A lone tryptophan stands out among the strand residues at this site on Cas2, a bacterial CRISPR-associated endoribonuclease.

Target sequence: MYVLVVYDVAVKRIDKIRKLLKRQLNWVQNSVFEGELTSAGFEAMKKAISRVIKKDEDSVLIYKIKDEKWVNKTVIGLEKADTKNFL

Starting nanobody: DVQLQESGGGSVQAGGSLTLSCTASGLDTSYLITGWYRQAPGKERELIATIILGDLTIYKDSVQGRFIITRDNTGDNTKSTVTLQMNRLKPEDTAVYYCNTYEIGKRRDTWGQGTRVTVSS

A model of the two together, with the target as the first chain:
Amino acid sequence: MYVLVVYDVAVKRIDKIRKLLKRQLNWVQNSVFEGELTSAGFEAMKKAISRVIKKDEDSVLIYKIKDEKWVNKTVIGLEKADTKNFL
Amino acid sequence: DVQLQESGGGSVQAGGSLTLSCTASGLDTSYLITGWYRQAPGKERELIATIILGDLTIYKDSVQGRFIITRDNTGDNTKSTVTLQMNRLKPEDTAVYYCNTYEIGKRRDTWGQGTRVTVSS
């Protein structure tokens, strides 16, 4: 599966999140990674993110891309209520 | 490959507004990340605003609440126009502004030529 990961994480945790994402994904720009994952790799990444972030402060969004279409969005942490710009 | 055309910019007094525009053209512009960077004299280029899938926006703290990034794609997805509305401009916003488009999955980006913005006190 191909994923795009976007994060909004407190400064003190940024280095940890960047390091864990770099293991499996490619850096695109500040707060954005992308790349190919196996199903096992995806589950392992979600667990690693959950151990690093503070769920009442941080937000991690994972978009699954299939056949060049956005087919799924997974949120870890805050729903980003202030992301009402999604529309 | 994506082709870019930037427009906008110029000189304005502090408190004023400017609008920058970046149009990406290509076979499929629906999977682009578009960001605005700026570089002040003697400073490193910095990312200040970006728009990604589902029109999710991310802003650097120094521009949050003053700058608004929006995107308009043609129905056939051959063009994507991203606009940066810059409000309540400060002399510190003086820089060359660059549009960057990134093709998700292709790991390829394209830079605009740069647009000068000058804010006088």
């Amino acid at each position: 599966m191909y994923v795009l990961v976007v994060y909004d994480v407190a400064v003190k945790r940024i280095d940890k999140i960047r390091k864990l994402l770099k293991r499996q994904l490619n850096w695109v720009q500040n707060s954005v990674f992308e790349g190919e994952l196996t199903s096992a790799g995806f589950e392992a990444m979600k667990k690693a993110i959950s151990r690093v972030i503070k769920k009442d402060e941080d937000s991690v969004l994972i978009y699954k891309i299939k056949d060049e279409k956005w087919v799924n969005k997974t949120v870890i942490g805050l729903e980003k209520a202030d992301t009402k710009n999604f529309l | 490959d994506v082709q870019l055309q930037e427009s906008g910019g110029g000189s304005v007094q502090a408190g004023g507004s400017l609008t920058l525009s970046c149009t990406a053209s290509g076979l499929d512009t629906s999977y682009l990340i578009t960001g605005w960077y700026r570089q002040a004299p003697g400073k490193e280029r910095e990312l200040i605003a970006t728009i990604i899938l589902g029109d999710l926006t991310i802003y650097k703290d120094s521009v949050q609440g003053r700058f608004i990034i929006t995107r308009d794609n043609t129905g056939d997805n051959t063009k994507s126009t991203v606009t940066l509305q810059m409000n309540r401009l400060k002399p510190e916003d003086t820089a060359v502004y660059y549009c960057n488009t990134y093709e998700i999955g292709k790991r390829r980006d394209t830079w605009g030529q740069g647009t000068r913005v000058t804010v006088s006190s």

All structures and binding effects here are model predictions, and experiments might show something different. Target residues are labelled Cas2; all others belong to the nanobody. Each design is compared with the baseline, the best so far, and its swaps carry forward only where stated.

## Design 1: positions 50 and 53

What do Thr50→Asp and Leu53→Arg do in CDR2?

Prediction: Binding weakens. Thr50 hydrogen-bonds to Cas2 Gln29, and Leu53 rests against Cas2 Leu4 and Tyr63. Charges may suit these uncharged partners poorly, but the variant has no reliable pose.

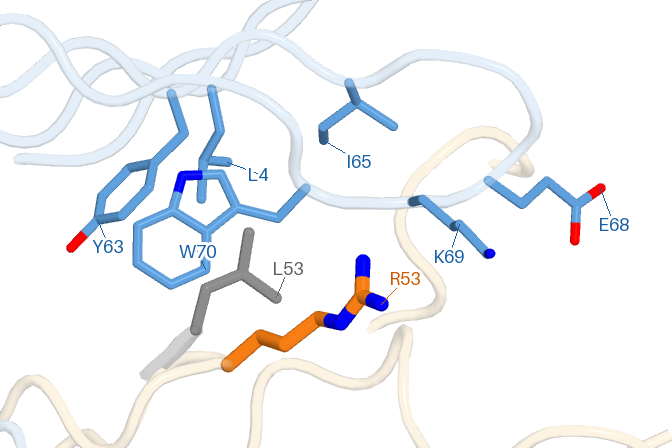
Leu53→Arg overlaid on the baseline pose near Cas2 Leu4 and Tyr63, with the old side chain gray, the new orange and target residues blue. Each close-up shows one of several predicted models, with close polar atoms joined by dashes; some don't hold up in repeat predictions, and the text doesn't count them.

## Design 2: positions 50 and 54

How does Thr50→His fare with Gly54→Tyr?

Prediction: It ranks worse. Histidine may not reproduce threonine's bond to Cas2 Gln29, and tyrosine adds bulk where glycine has no lasting contact. The new contacts are uncertain.

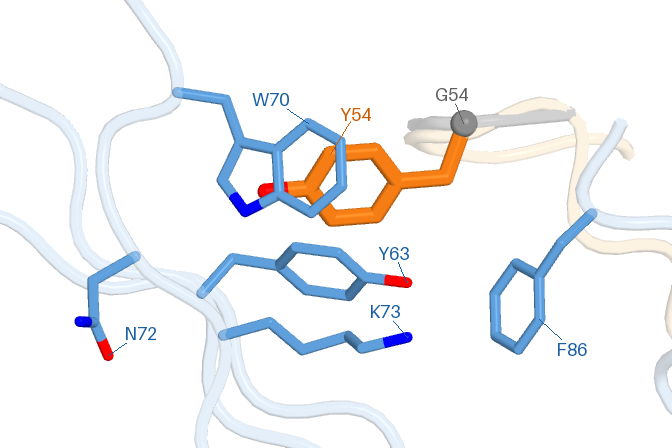
Gly54→Tyr overlaid near Cas2 Tyr63 and Trp70.

## Design 3: position 102

What follows from Tyr102→Ile in CDR3?

Prediction: Computed binding goes down. Tyrosine lies against Cas2 Val28 and Glu34, hydrogen-bonding to the latter. Isoleucine's placement is unclear, but it lacks both ring and hydroxyl, a plausible cause.

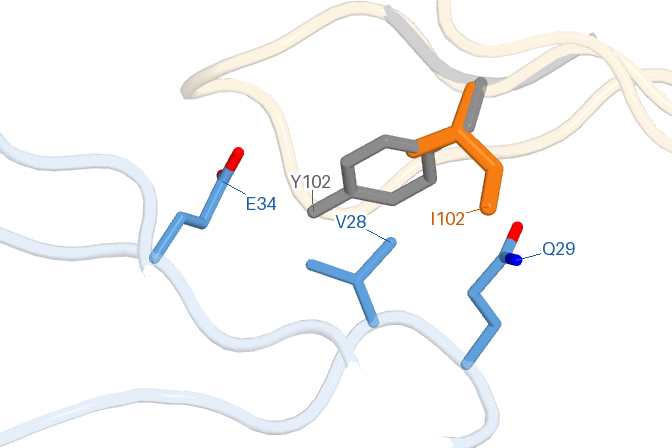
Tyr102→Ile overlaid beside Cas2 Val28 and Glu34.

## Design 4: positions 52 and 57

What about Ile52→Leu with Thr57→Gly?

Prediction: The pair is expected to hurt. Ile52 meets Cas2 Val6, while Thr57 only grazes Cas2 Asn85. Altered branching or a looser backbone could be responsible, though no dependable structure emerges.

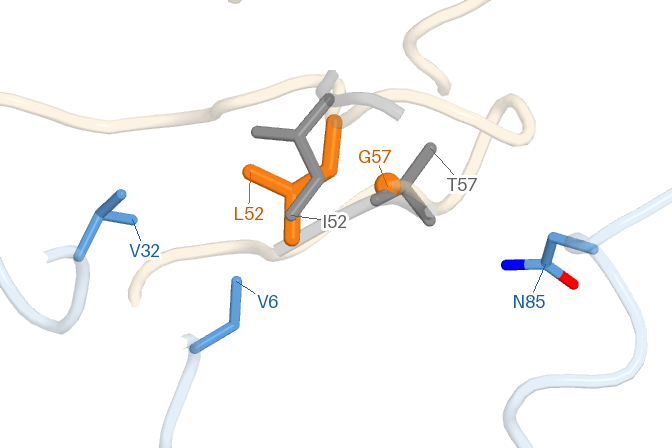
Ile52→Leu and Thr57→Gly overlaid near Cas2 Val6 and Asn85.

## Design 5: positions 56 and 104

How do Leu56→Trp and Ile104→Tyr affect binding?

Prediction: The design binds more weakly. Leu56 sits against Cas2 Val6 and Thr83, and Ile104 skims Cas2 Tyr2, Leu4, Glu34 and Ile65. The large rings may crowd these spots, but their positions are unresolved.

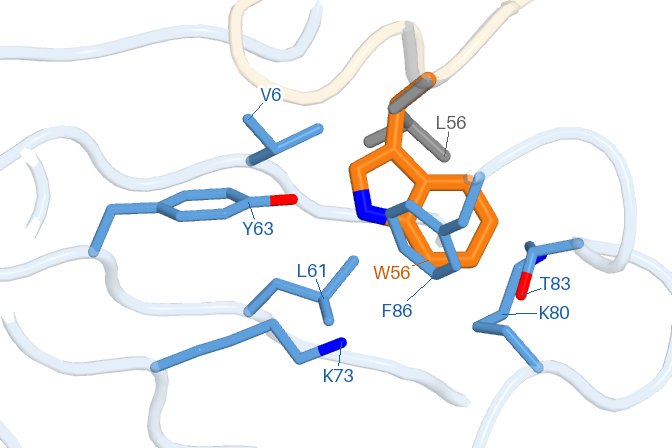
Leu56→Trp overlaid near Cas2 Val6 and Thr83.

## Design 6: position 56

What does Leu56→Arg do alone?

Prediction: Computed binding holds about level. Arginine trades contact with Cas2 Val6 for Cas2 Leu61 and hydrogen-bonds to Cas2 Thr83 and the Cas2 Lys80 backbone. Repulsion from nearby Cas2 Lys73 may offset those bonds.

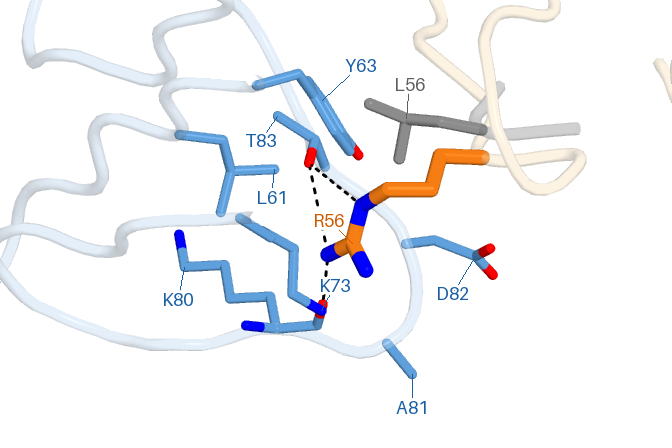
Leu56→Arg among Cas2 Leu61, Lys73, Lys80 and Thr83.

## Design 7: positions 31 and 102

What happens with Tyr31→Phe and Tyr102→Asp?

Prediction: The design ranks worse. Phenylalanine lacks the hydroxyl that may support Tyr31's bonds to the backbone of Cas2 Glu68, Lys69 and Trp70. Aspartate could repel Cas2 Glu34, Tyr102's partner. With no trustworthy pose, both explanations are tentative.

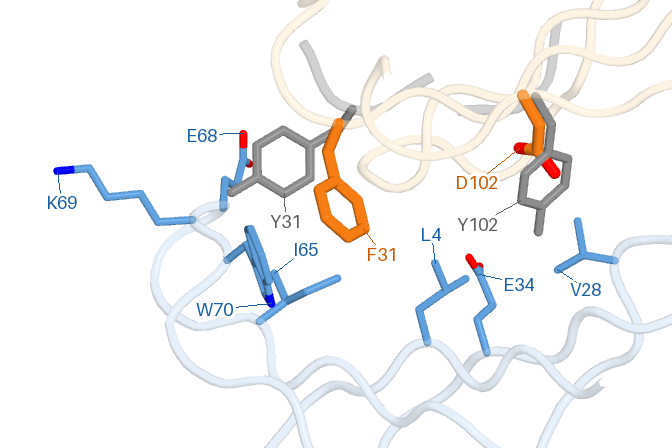
Tyr31→Phe and Tyr102→Asp overlaid near Cas2 Glu68 and Glu34.

## Design 8: position 104

How does Ile104→Val compare?

Prediction: It ranks about the same. Valine still brushes Cas2 Tyr2, Glu34 and Ile65, though no longer Cas2 Leu4. Such light contact may explain why shortening the side chain matters little.

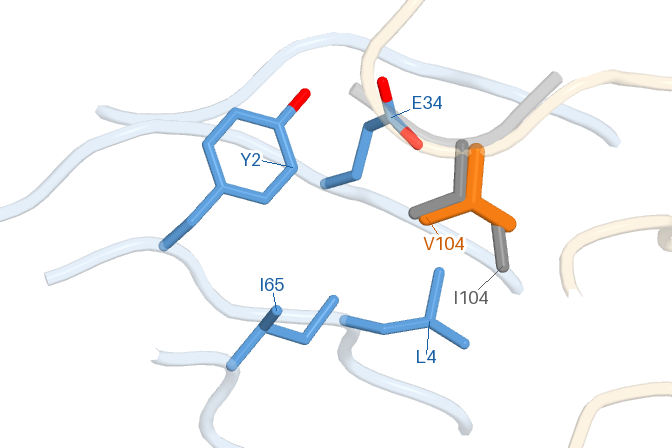
Ile104→Val beside Cas2 Tyr2, Leu4, Glu34 and Ile65.

## Design 9: positions 31 and 106

What comes of Tyr31→Ala with Lys106→Tyr?

Prediction: Binding strengthens, and both swaps enter the baseline. Ala31 gives up tyrosine's broader contacts but bonds backbone to backbone with Cas2 Glu68. Tyr106 also hydrogen-bonds to that glutamate, whereas lysine has no stable partner. Thr29 now touches Cas2 Glu68, and the like charge of Asp28 is no longer close to it. A better fit around this loop residue may explain the gain, though neither swap is isolated.

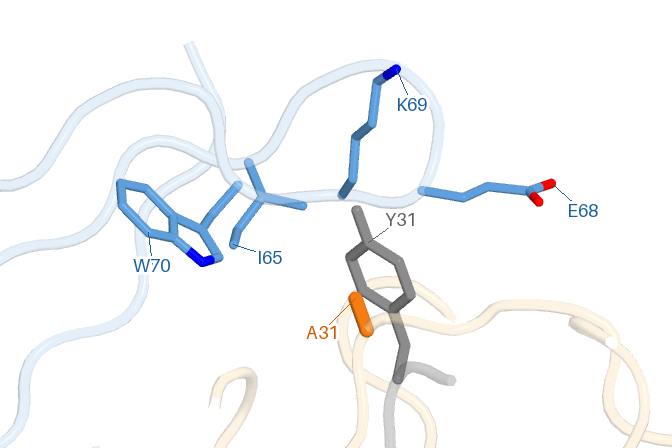
Tyr31→Ala near Cas2 Ile65, Glu68, Lys69 and Trp70.

## Design 10: positions 52 and 105

Where do Ile52→Ala and Gly105→Trp lead?

Prediction: Computed binding goes down sharply. Alanine may fall short of Ile52's partner, Cas2 Val6, while tryptophan could disrupt the bond from Gly105's backbone to Cas2 Glu34. The variant cannot be placed reliably.

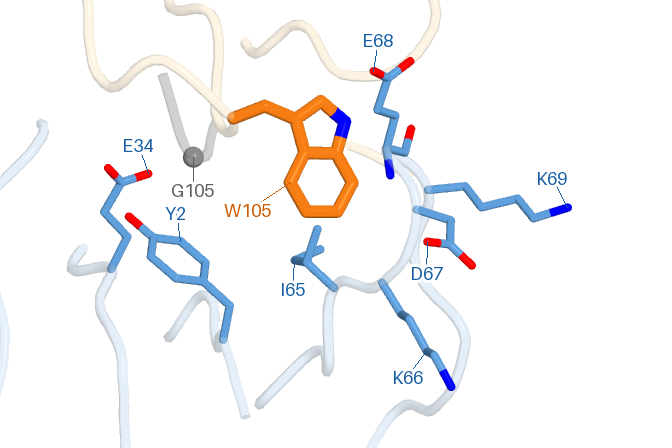
Gly105→Trp overlaid near Cas2 Tyr2, Glu34 and Ile65.

## Design 11: positions 104 and 106

What is the effect of Ile104→Phe with Tyr106→His?

Prediction: The design ranks far worse. Ile104 now leans on Cas2 Leu4, where a rigid ring may not fit, and histidine may be too short to keep Tyr106's bond to Cas2 Glu68. The new geometry remains doubtful.

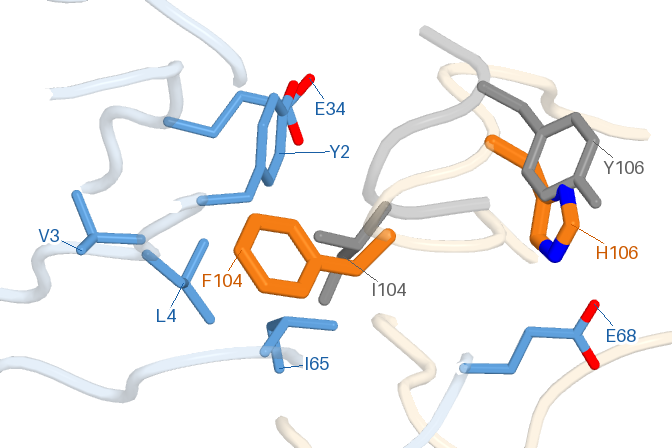
Ile104→Phe and Tyr106→His near Cas2 Leu4 and Glu68.

## Design 12: position 107

Does Arg107→Lys change anything?

Prediction: It is expected to hurt. Arginine lies against Cas2 Asn26, while lysine's contacts are undetermined. Both are positive, so arginine's reach or flat guanidinium group probably matters.

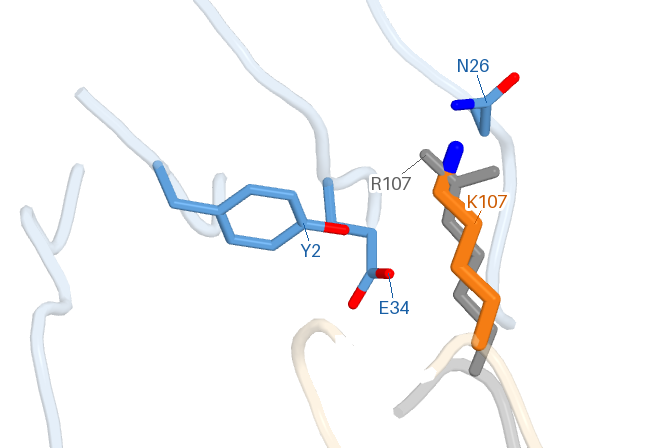
Arg107→Lys beside Cas2 Asn26.

## Design 13: position 32

How does Leu32→Tyr fare in CDR1?

Prediction: The design binds far more tightly, and Tyr32 joins the baseline. Neither side chain touches the target consistently, so direct contacts do not explain this. Elsewhere, Asp55 gains a hydrogen bond to Cas2 Tyr63 and a salt bridge to Cas2 Lys73, and Leu47 meets Cas2 Gln29. Tyrosine may act indirectly by shaping the nanobody's loops.

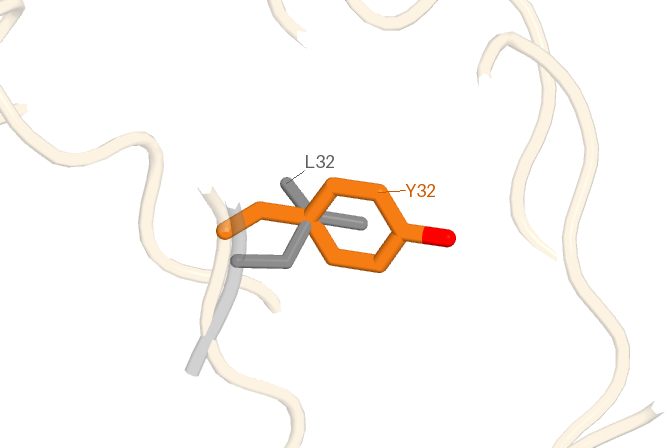
Leu32→Tyr, with no target residue near enough to draw.

## Design 14: positions 28 and 104

What do Asp28→Ser and Ile104→Val do together?

Prediction: Computed binding goes up, and both swaps are kept. Serine, like aspartate, only grazes Cas2 Glu68, but carries no repelling charge. Val104 keeps contact with Cas2 Leu4 and loses Cas2 Tyr2. Thr29 gains a bond to the Cas2 Glu68 backbone, and Ala31 reaches Cas2 Ile65. Valine's neutral result in design 8 points toward serine, although that baseline differs.

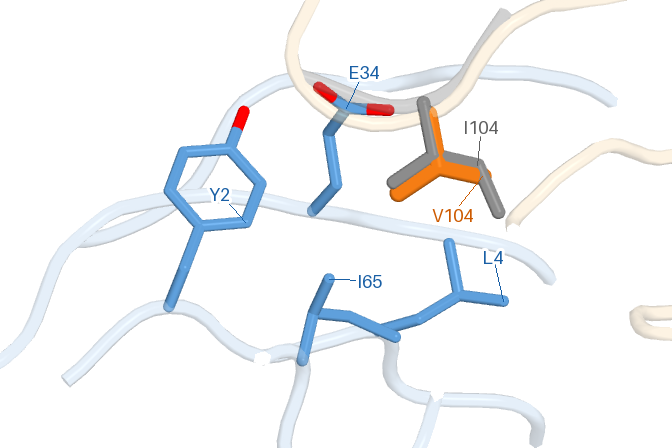
Ile104→Val near Cas2 Tyr2 and Leu4.

## Design 15: positions 31 and 32

What about Ala31→Leu with Tyr32→Leu?

Prediction: Binding weakens greatly. Leu31 touches Cas2 Ile65 and Glu68 but loses alanine's backbone bond to that glutamate, and Thr29 and Ser30 lose bonds to it too. Position 32 still has no steady contact, yet reversing design 13 probably contributes, so Leu31 cannot take all the blame.

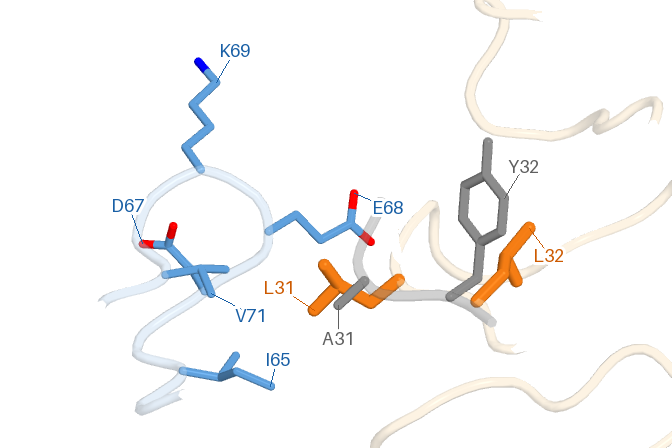
Ala31→Leu and Tyr32→Leu with Cas2 Ile65, Glu68 and Lys69.

## Design 16: positions 54 and 56

How do Gly54→Trp and Leu56→Arg combine?

Prediction: The design ranks far worse. Trp54 reaches Cas2 Trp70, unlike glycine. Arg56 exchanges Cas2 Val6 and Lys80 for Cas2 Leu61 and a salt bridge to Cas2 Asp82. However, Leu53 loses Cas2 Ile65, and Asp55 no longer nestles against Cas2 Tyr63 and Trp70. The new contacts may displace more valuable ones.

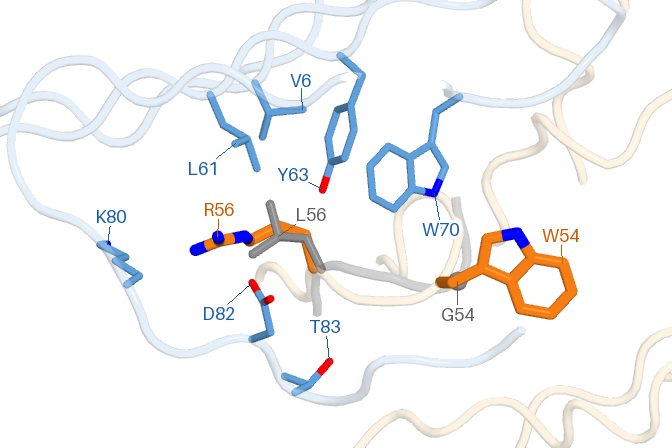
Gly54→Trp and Leu56→Arg near Cas2 Trp70, Leu61 and Asp82.

## What Cas2 wants

Design 14 is the best overall and is predicted to bind far more tightly than the start. It carries Asp28→Ser, Tyr31→Ala, Leu32→Tyr, Ile104→Val and Lys106→Tyr.

Final sequence: DVQLQESGGGSVQAGGSLTLSCTASGLSTSAYITGWYRQAPGKERELIATIILGDLTIYKDSVQGRFIITRDNTGDNTKSTVTLQMNRLKPEDTAVYYCNTYEVGYRRDTWGQGTRVTVSS

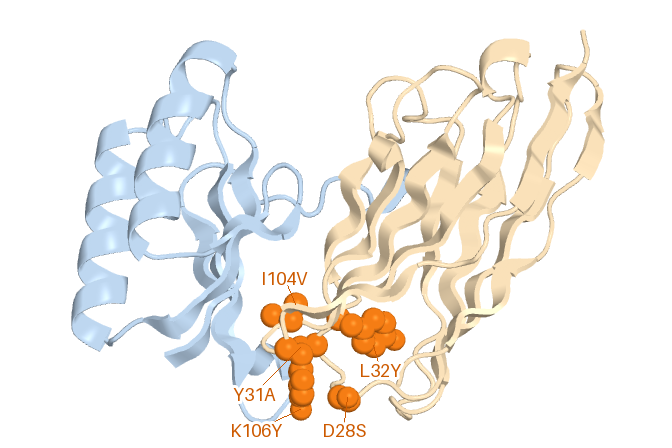
The final complex, with Cas2 pale blue, the nanobody pale orange and changed side chains as orange spheres.

The predictions favor surrounding Cas2 Glu68 with hydrogen bonds from Tyr106 and the small residues Thr29, Ser30 and Ala31. They also favor tyrosine at 32, apparently as indirect support. Aliphatic side chains at 52, 53, 56 and 104 cover the hydrophobic patch around Cas2 Leu4 and Val6. Polar partners complete the fit: Thr50 for Cas2 Gln29, Asp55 for Cas2 Tyr63 and Lys73, Tyr102 and Gly105's backbone for Cas2 Glu34, and Arg107 for Cas2 Asn26.

The predictions disfavor isoleucine at 102 and lysine at 107. Less certainly, since the evidence comes from paired swaps, they argue against negative charge near either Cas2 glutamate, new charges at 50 and 53, and large rings at 54, 56, 104 and 105.